A binder for this site on an ArsR family transcriptional regulator from an unclassified Acidovorax faced a mixed chemical problem. Leucines, valines and alanines lay among glutamates, a lysine and an arginine, so it had to cover nonpolar surface without stranding charges away from water. Every structure and outcome described here came from computation, and none from a laboratory measurement.

Target sequence: MTRAPALRKLLAVEPLYRDEIFEVMGGQRIHVLQAIDELKRSGDLDTPGGPKHFRCRYRLTPKGRARAFGSPA

Starting minibinder, 87 residues: MSEDERFIRAVELGLDIAKSMRSRGINPSDLVLDVLEAIGGRYSRKERLLIAAILGAQSEEDAEELASDFRRSARRRMRRKRRRKSQ

A model of the two together, with the target as the first chain:
Amino acid sequence: MTRAPALRKLLAVEPLYRDEIFEVMGGQRIHVLQAIDELKRSGDLDTPGGPKHFRCRYRLTPKGRARAFGSPA
Amino acid sequence: MSEDERFIRAVELGLDIAKSMRSRGINPSDLVLDVLEAIGGRYSRKERLLIAAILGAQSEEDAEELASDFRRSARRRMRRKRRRKSQ
């Protein structure tokens, strides 16, 4: 099972801190991390890099928002 | 009722809504925001986010697995709180 589609919809509701994503998604952290990485690779998710990532909300890119709300095209 | 018990109930509500929609041929992931609007402000931010995650799953099987994972995690937290409470 992939968690990326659910995570995309979750972040379409509102941007979330990393800890909040883990808390809501549940299960093994590796599966949530894989979903985050998948969305980053696909261009749906943009996260702040570096040491302050835990203080910033994970937010969908415009591409990610379009995909989360269905087919805008 | 504890916070974790409320969150488990929110997950169960999400499953019920998603199952009902799928039985009617409606994909819950298409209507996540509409459902959140309809349930209103009676639910906390986290309860709403939990419902959204369940509705956003790609299938009923995925929704059930997400819910099972969350319930297991929540029950572990409740057991830890009980042990600390006795000290």

Each mutant was compared with the reference, meaning the best design up to that point. Substitutions always refer to the binder.

The combination of A52Y, E65M and L66I was worth a look, because it greatly impaired predicted binding. In the starting binder, Ala52 on helix 3 had grazed target Val13, while Glu65 and Leu66 on helix 4 had rested against target Met1 and Arg3, respectively. The mutant could not be placed reliably on the target, so no single substitution could be blamed.

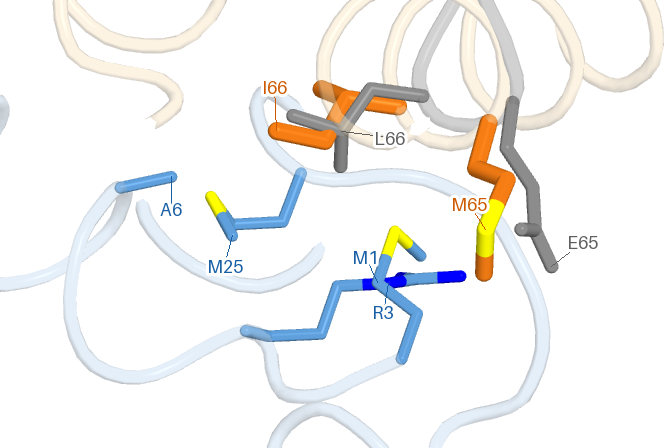
L66I and E65M overlaid on the earlier design's pose, with old side chains in gray, new ones in orange, and target Met1, Arg3, Ala6 and Met25 in blue. Each close-up shows one of several predicted models, with close polar atoms joined by dashes; a bond that most other predictions lack is treated as absent in the text.

The binder with K46E and L66I was a far weaker predicted hit than the reference. Its Lys46, on helix 3, had formed a salt bridge with target Glu23. A glutamate there would plausibly repel that partner, but the mutant's pose was uncertain and L66I, beside target Arg3, may have contributed.

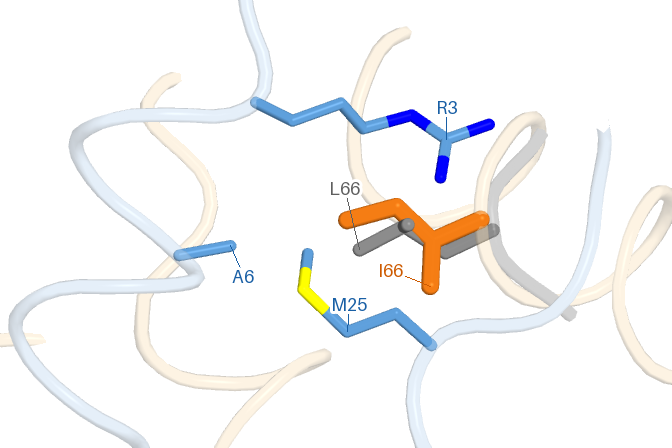
L66I beside target Arg3, Ala6 and Met25.

K46M improved predicted binding. Methionine gave up the salt bridge but stayed against target Glu23 and also reached target Val24, suggesting that a flexible, nonpolar chain suited this edge of the hydrophobic patch. Elsewhere, binder Val32 gained contact with target Lys9, and binder Leu66 lost it with target Arg3. This mutant became the reference.

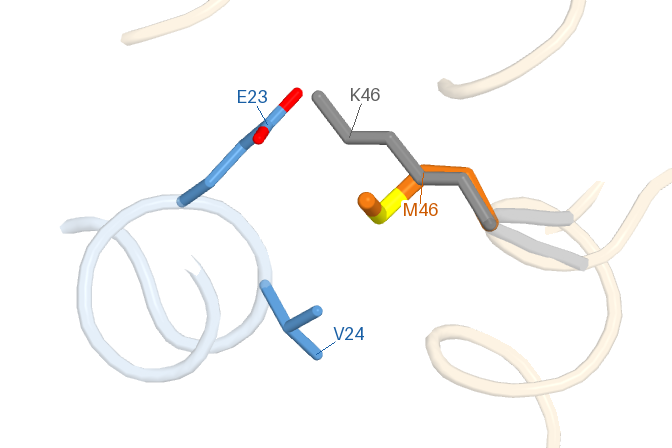
K46M beside target Glu23 and Val24.

The entry pairing L33F with D69N was a large predicted improvement on the reference. On binder helix 2, Phe33 kept leucine's contacts with target Val13 and Phe69 and added Ala12, as a broader ring might be expected to do. On binder helix 4, Asn69 lost aspartate's salt bridge to target Arg3 and lay against target Gly26 as well as Gly27. The credit could not be divided from this mutant, and both substitutions were carried forward.

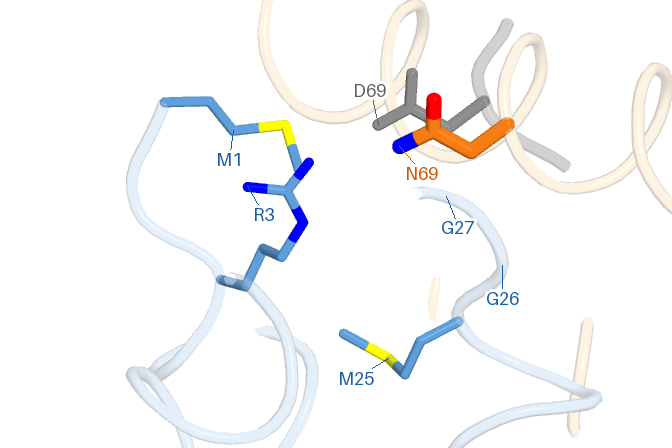
D69N with target Met1, Arg3, Met25, Gly26 and Gly27.

F7R with A53Y merited a look, because it left predicted binding about where it was. On binder helix 1, Arg7 formed a salt bridge with target Glu23 where phenylalanine had made no lasting contact. On helix 3, binder Tyr53 covered target Ala6, Leu10, Val24 and Met25, a surface that alanine had hardly reached. Binder Asn69, however, left target Gly26 and Gly27, so gains and losses may have cancelled. Neither substitution was kept.

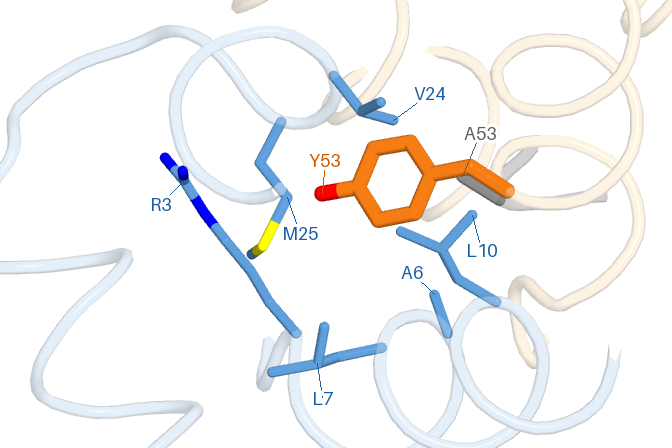
A53Y among target Arg3, Ala6, Leu7, Leu10, Val24 and Met25.

With V32D, L49W and L50W, the binder was modelled as a much weaker hit than the reference. Its Asp32 lost valine's contact with target Lys9. The tryptophans on helix 3 kept the leucines' partners and extended to target Glu20 and Glu23, but binder Arg45 lost its salt bridge to target Glu20 and binder Leu36 left target Val13. The bulky rings may have gained surface by displacing their neighbours.

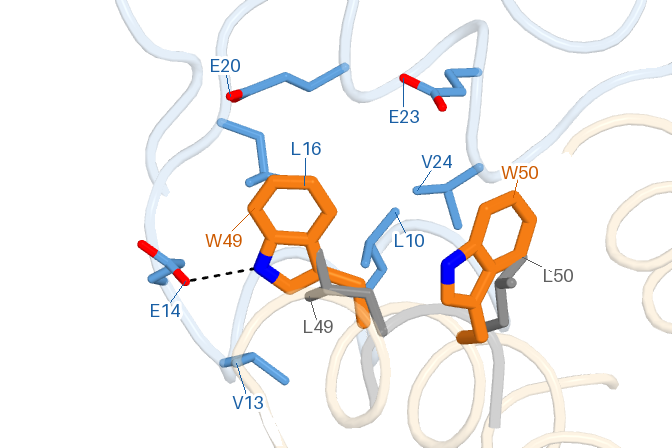
L49W and L50W facing target Leu10, Val13, Glu14, Leu16, Glu20, Glu23 and Val24.

R45L with L49W sharply weakened predicted binding. On binder helix 3, Arg45 had paired with target Glu14 and Glu20, and Leu49 had nestled among target Leu10, Val13, Leu16 and Val24. No dependable pose emerged, leaving lost charge and added bulk as possible causes.

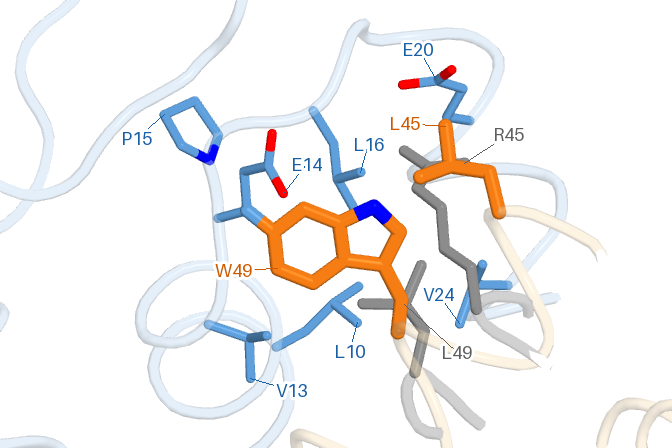
L49W and R45L near target Leu10, Val13, Glu14, Leu16, Glu20 and Val24.

The entry carrying R45Q alone was a large predicted regression from the reference. Glutamine touched and hydrogen-bonded to target Glu14, but could not replace arginine's salt bridges to Glu14 and Glu20. This isolated change suggested that the acidic patch needed more than a neutral polar partner.

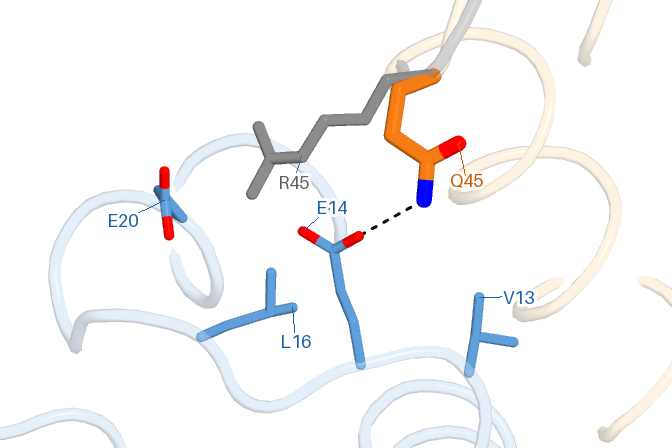
R45Q with target Val13, Glu14, Leu16 and Glu20.

L36K with L66R deserved a look, because it severely impaired modelled binding. Binder Leu36 on helix 2 had leaned on target Val13, while binder Leu66 had only skimmed target Met1, Arg3, Ala6 and Met25. Positive charges beside a valine and an arginine could both be costly, although the mutant's placement was too uncertain to tell.

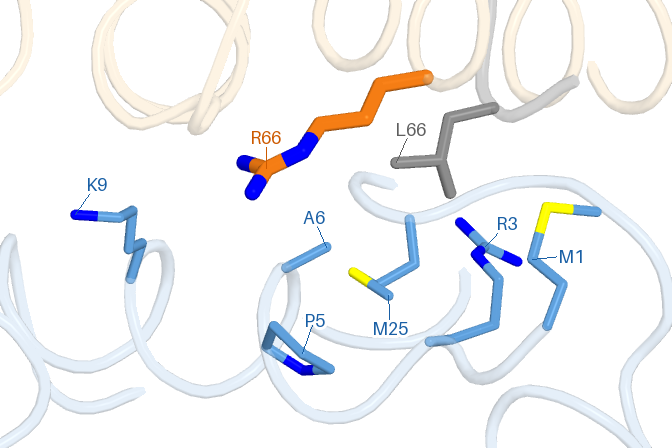
L66R near target Met1, Arg3, Pro5, Ala6, Lys9 and Met25.

The binder with F33V was a far weaker computed hit than the reference. Phenylalanine had spanned target Ala12, Val13 and Phe69, whereas valine only brushed the last of these. Nonpolar character alone was apparently insufficient here without the size to reach across the patch.

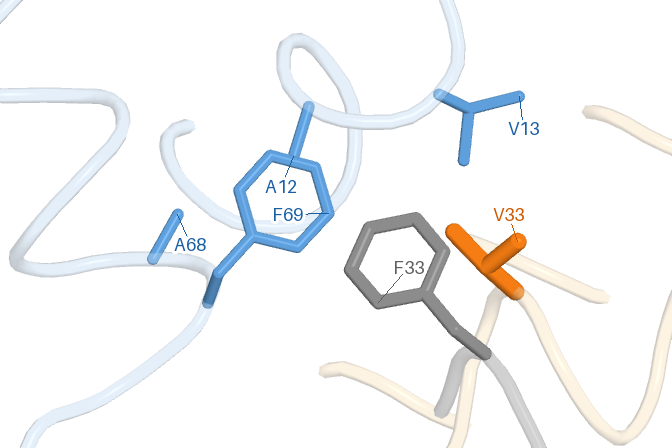
F33V facing target Ala12, Val13, Ala68 and Phe69.

D62G with E65D greatly weakened expected binding. On binder helix 4, Asp62 and Glu65 had both touched target Met1, and Glu65 had also formed a salt bridge with target Arg3. Glycine made no persistent contact, and the shorter Asp65 scarcely reached Met1. Lost reach, a helix loosened by glycine, or both could have been responsible.

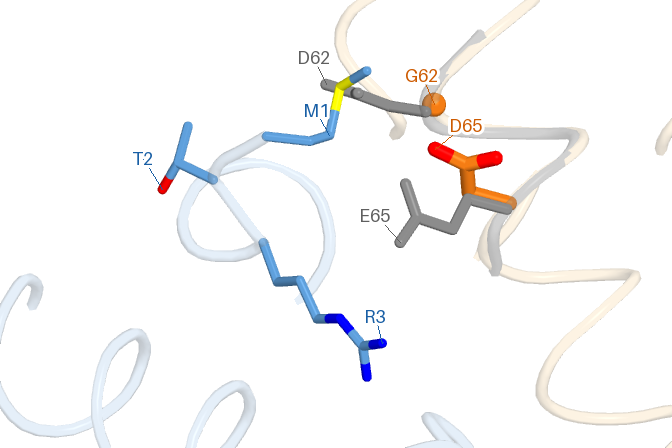
E65D and D62G beside target Met1, Thr2 and Arg3.

The entry combining F33L, L36I and E65N was a steep predicted regression from the reference. Binder Leu33 lost the ring's contact with target Ala12, and binder Asn65 let go of target Met1 and Arg3. Binder Ile36 still met target Val13, although binder Leu49 no longer did. The losses were too dispersed to assign to one substitution.

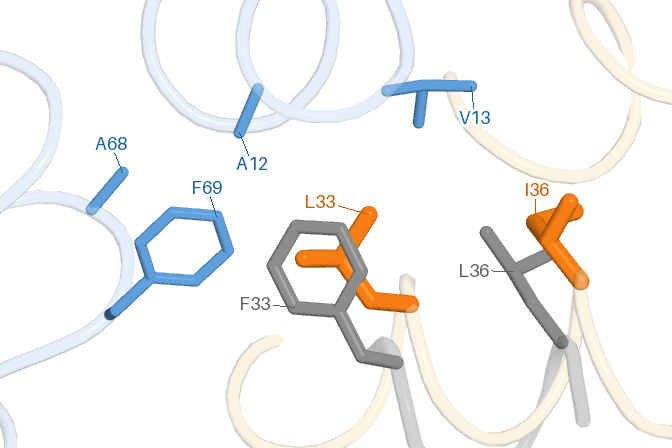
F33L and L36I facing target Ala12, Val13, Ala68 and Phe69.

The set of A53Y, Q58E and N69D was worth examining, because it improved predicted binding. Binder Tyr53 again filled the space by target Ala6, Leu10, Val24 and Met25. In a binder loop, Glu58 kept glutamine's contact with target Pro5 but lost Thr2. Binder Asp69 recovered its salt bridge to target Arg3, and both its backbone and binder Ser73 hydrogen-bonded to the backbone of target Gly27. Tyrosine had brought no net gain alongside F7R, so any benefit from it may have depended on its companions. All three substitutions entered the reference.

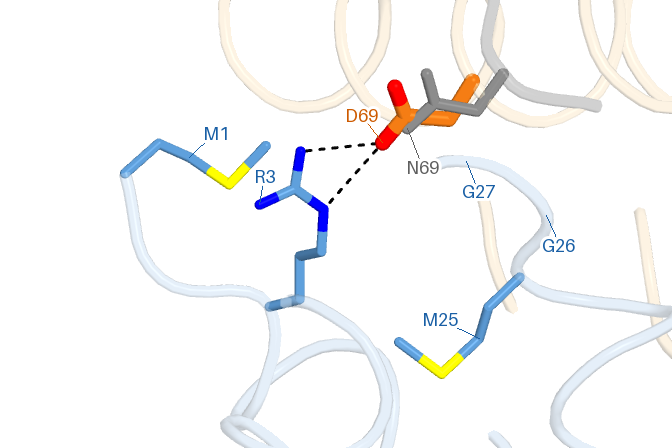
N69D with target Met1, Arg3, Met25, Gly26 and Gly27.

With R45K and D62Y, the binder was predicted to be a much weaker hit than the reference. Its Lys45 preserved the salt bridges to target Glu14 and Glu20, so lost pairing did not explain the drop. Binder Tyr62 gave up aspartate's contact with target Met1 and only grazed Arg3, while binder Glu58 and Glu65 slipped from target Pro5 and Met1, respectively. Either substitution could have been at fault.

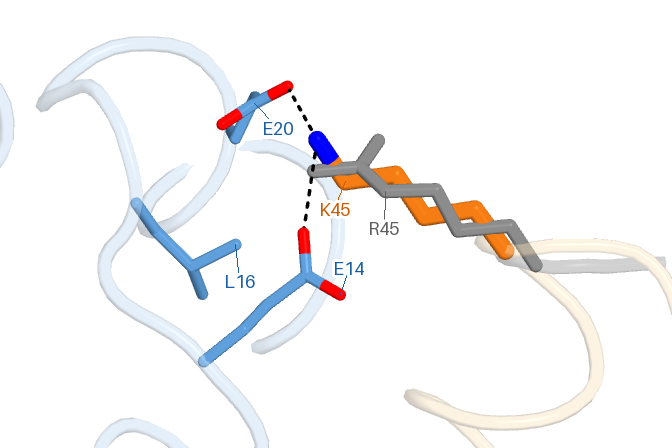
R45K beside target Glu14, Leu16 and Glu20.

F70K weakened computed binding. On binder helix 4, Phe70 had rested on target Val24, whereas lysine hydrogen-bonded to the backbone of target Glu23. That bond presumably did not repay the cost of bringing a charge next to nonpolar surface.

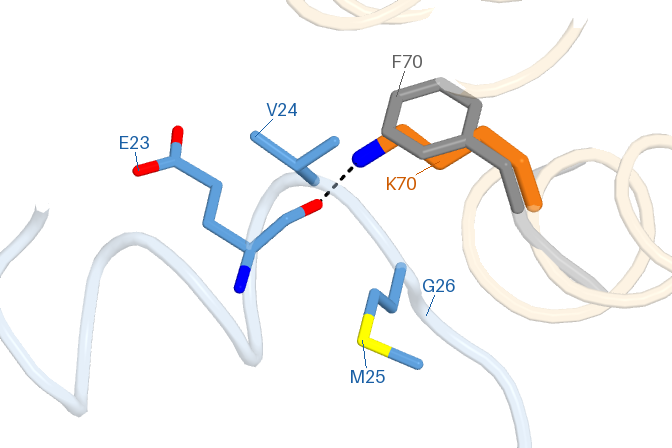
F70K near target Glu23, Val24, Met25 and Gly26.

The D69Y entry was a large predicted step back from the reference. Tyrosine kept the backbone hydrogen bond to target Gly27 and lay against target Arg3, but that arginine lost its salt bridges to binder positions 69 and 65. Since asparagine had been tolerated in an earlier background, the ring's bulk may have mattered along with the missing charge.

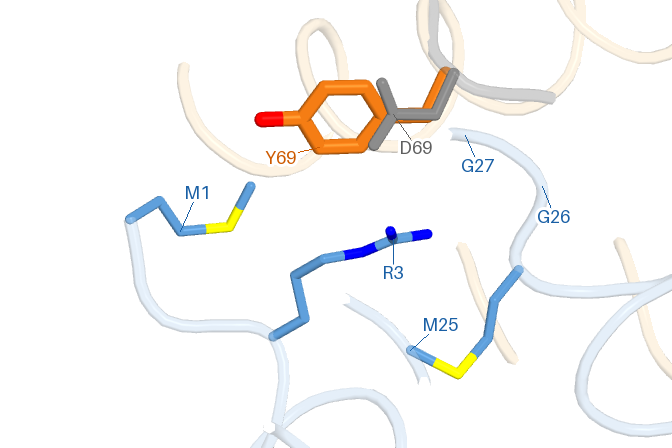
D69Y with target Met1, Arg3, Met25, Gly26 and Gly27.

F70I was worth a look, because it hardly moved predicted binding. Isoleucine made only glancing contact with target Val24 and Met25, but binder Leu49 picked up Val24 and binder Phe7 met target Glu23. Those shifts may have offset the missing ring, and the position seemed to accept another nonpolar residue more readily than lysine. The reference kept Phe70.

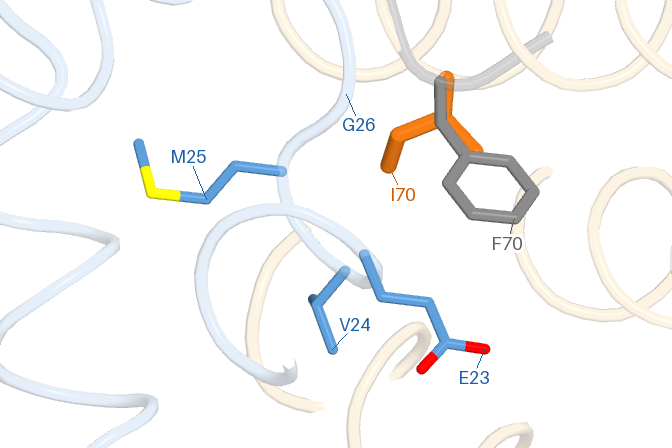
F70I near target Glu23, Val24, Met25 and Gly26.

The binder with A52K was a far weaker predicted hit than the reference. Alanine had sat just within reach of target Val13, and the mutant yielded no trustworthy pose. Together with the earlier mutant containing A52Y, this suggested that the position had little room for a large side chain.

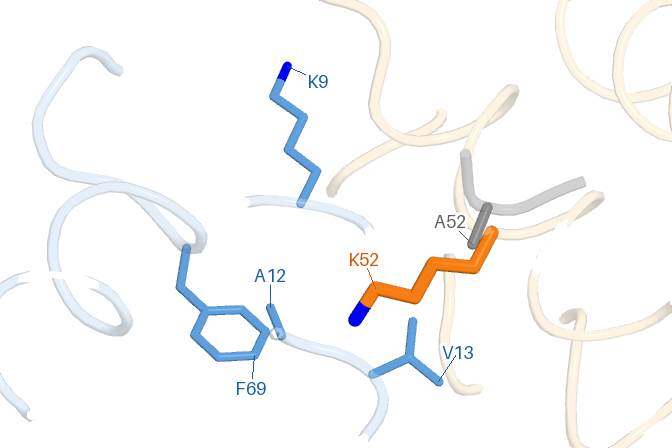
A52K near target Lys9, Ala12, Val13 and Phe69.

The best design overall carried L33F, K46M, A53Y and Q58E, with position 69 back at its original aspartate. It had a confidently modelled interface and was predicted to bind far better than the start.

Final sequence: MSEDERFIRAVELGLDIAKSMRSRGINPSDLVFDVLEAIGGRYSRMERLLIAYILGAESEEDAEELASDFRRSARRRMRRKRRRKSQ

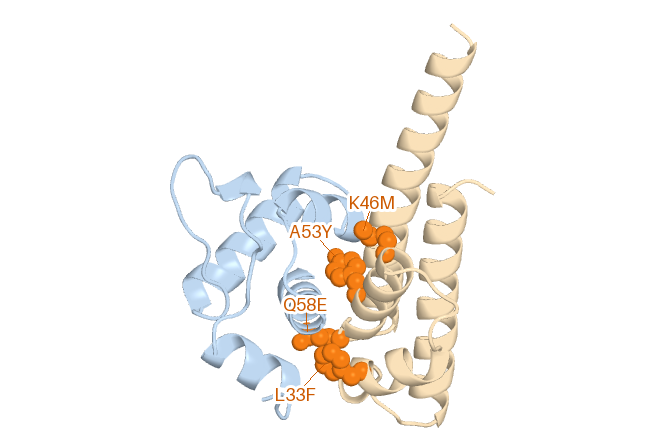
The whole final complex, with the target in pale blue, the binder in pale orange and side chains that differ from the start as orange spheres.

The predictions favored a nonpolar centre flanked by matched charges. On binder helix 2, that meant a broad ring at 33 and leucine at 36 over the patch around target Val13. On helix 3, it meant methionine at 46, leucines at 49 and 50 and, with less direct support, tyrosine at 53, covering the surface around target Leu10 and Val24. A nonpolar residue at binder position 70 bordered this centre. At the edges, the models preferred binder Arg45 facing target Glu14 and Glu20, and binder Glu65 and Asp69 facing target Arg3. They disfavored neutralizing binder position 45, shrinking 33, and placing tyrosine at 69 or lysine at 52 or 70. Judging only from combined substitutions, tryptophans at 49 and 50, charges at 32 or 36, and a shorter side chain at 65 were also best avoided.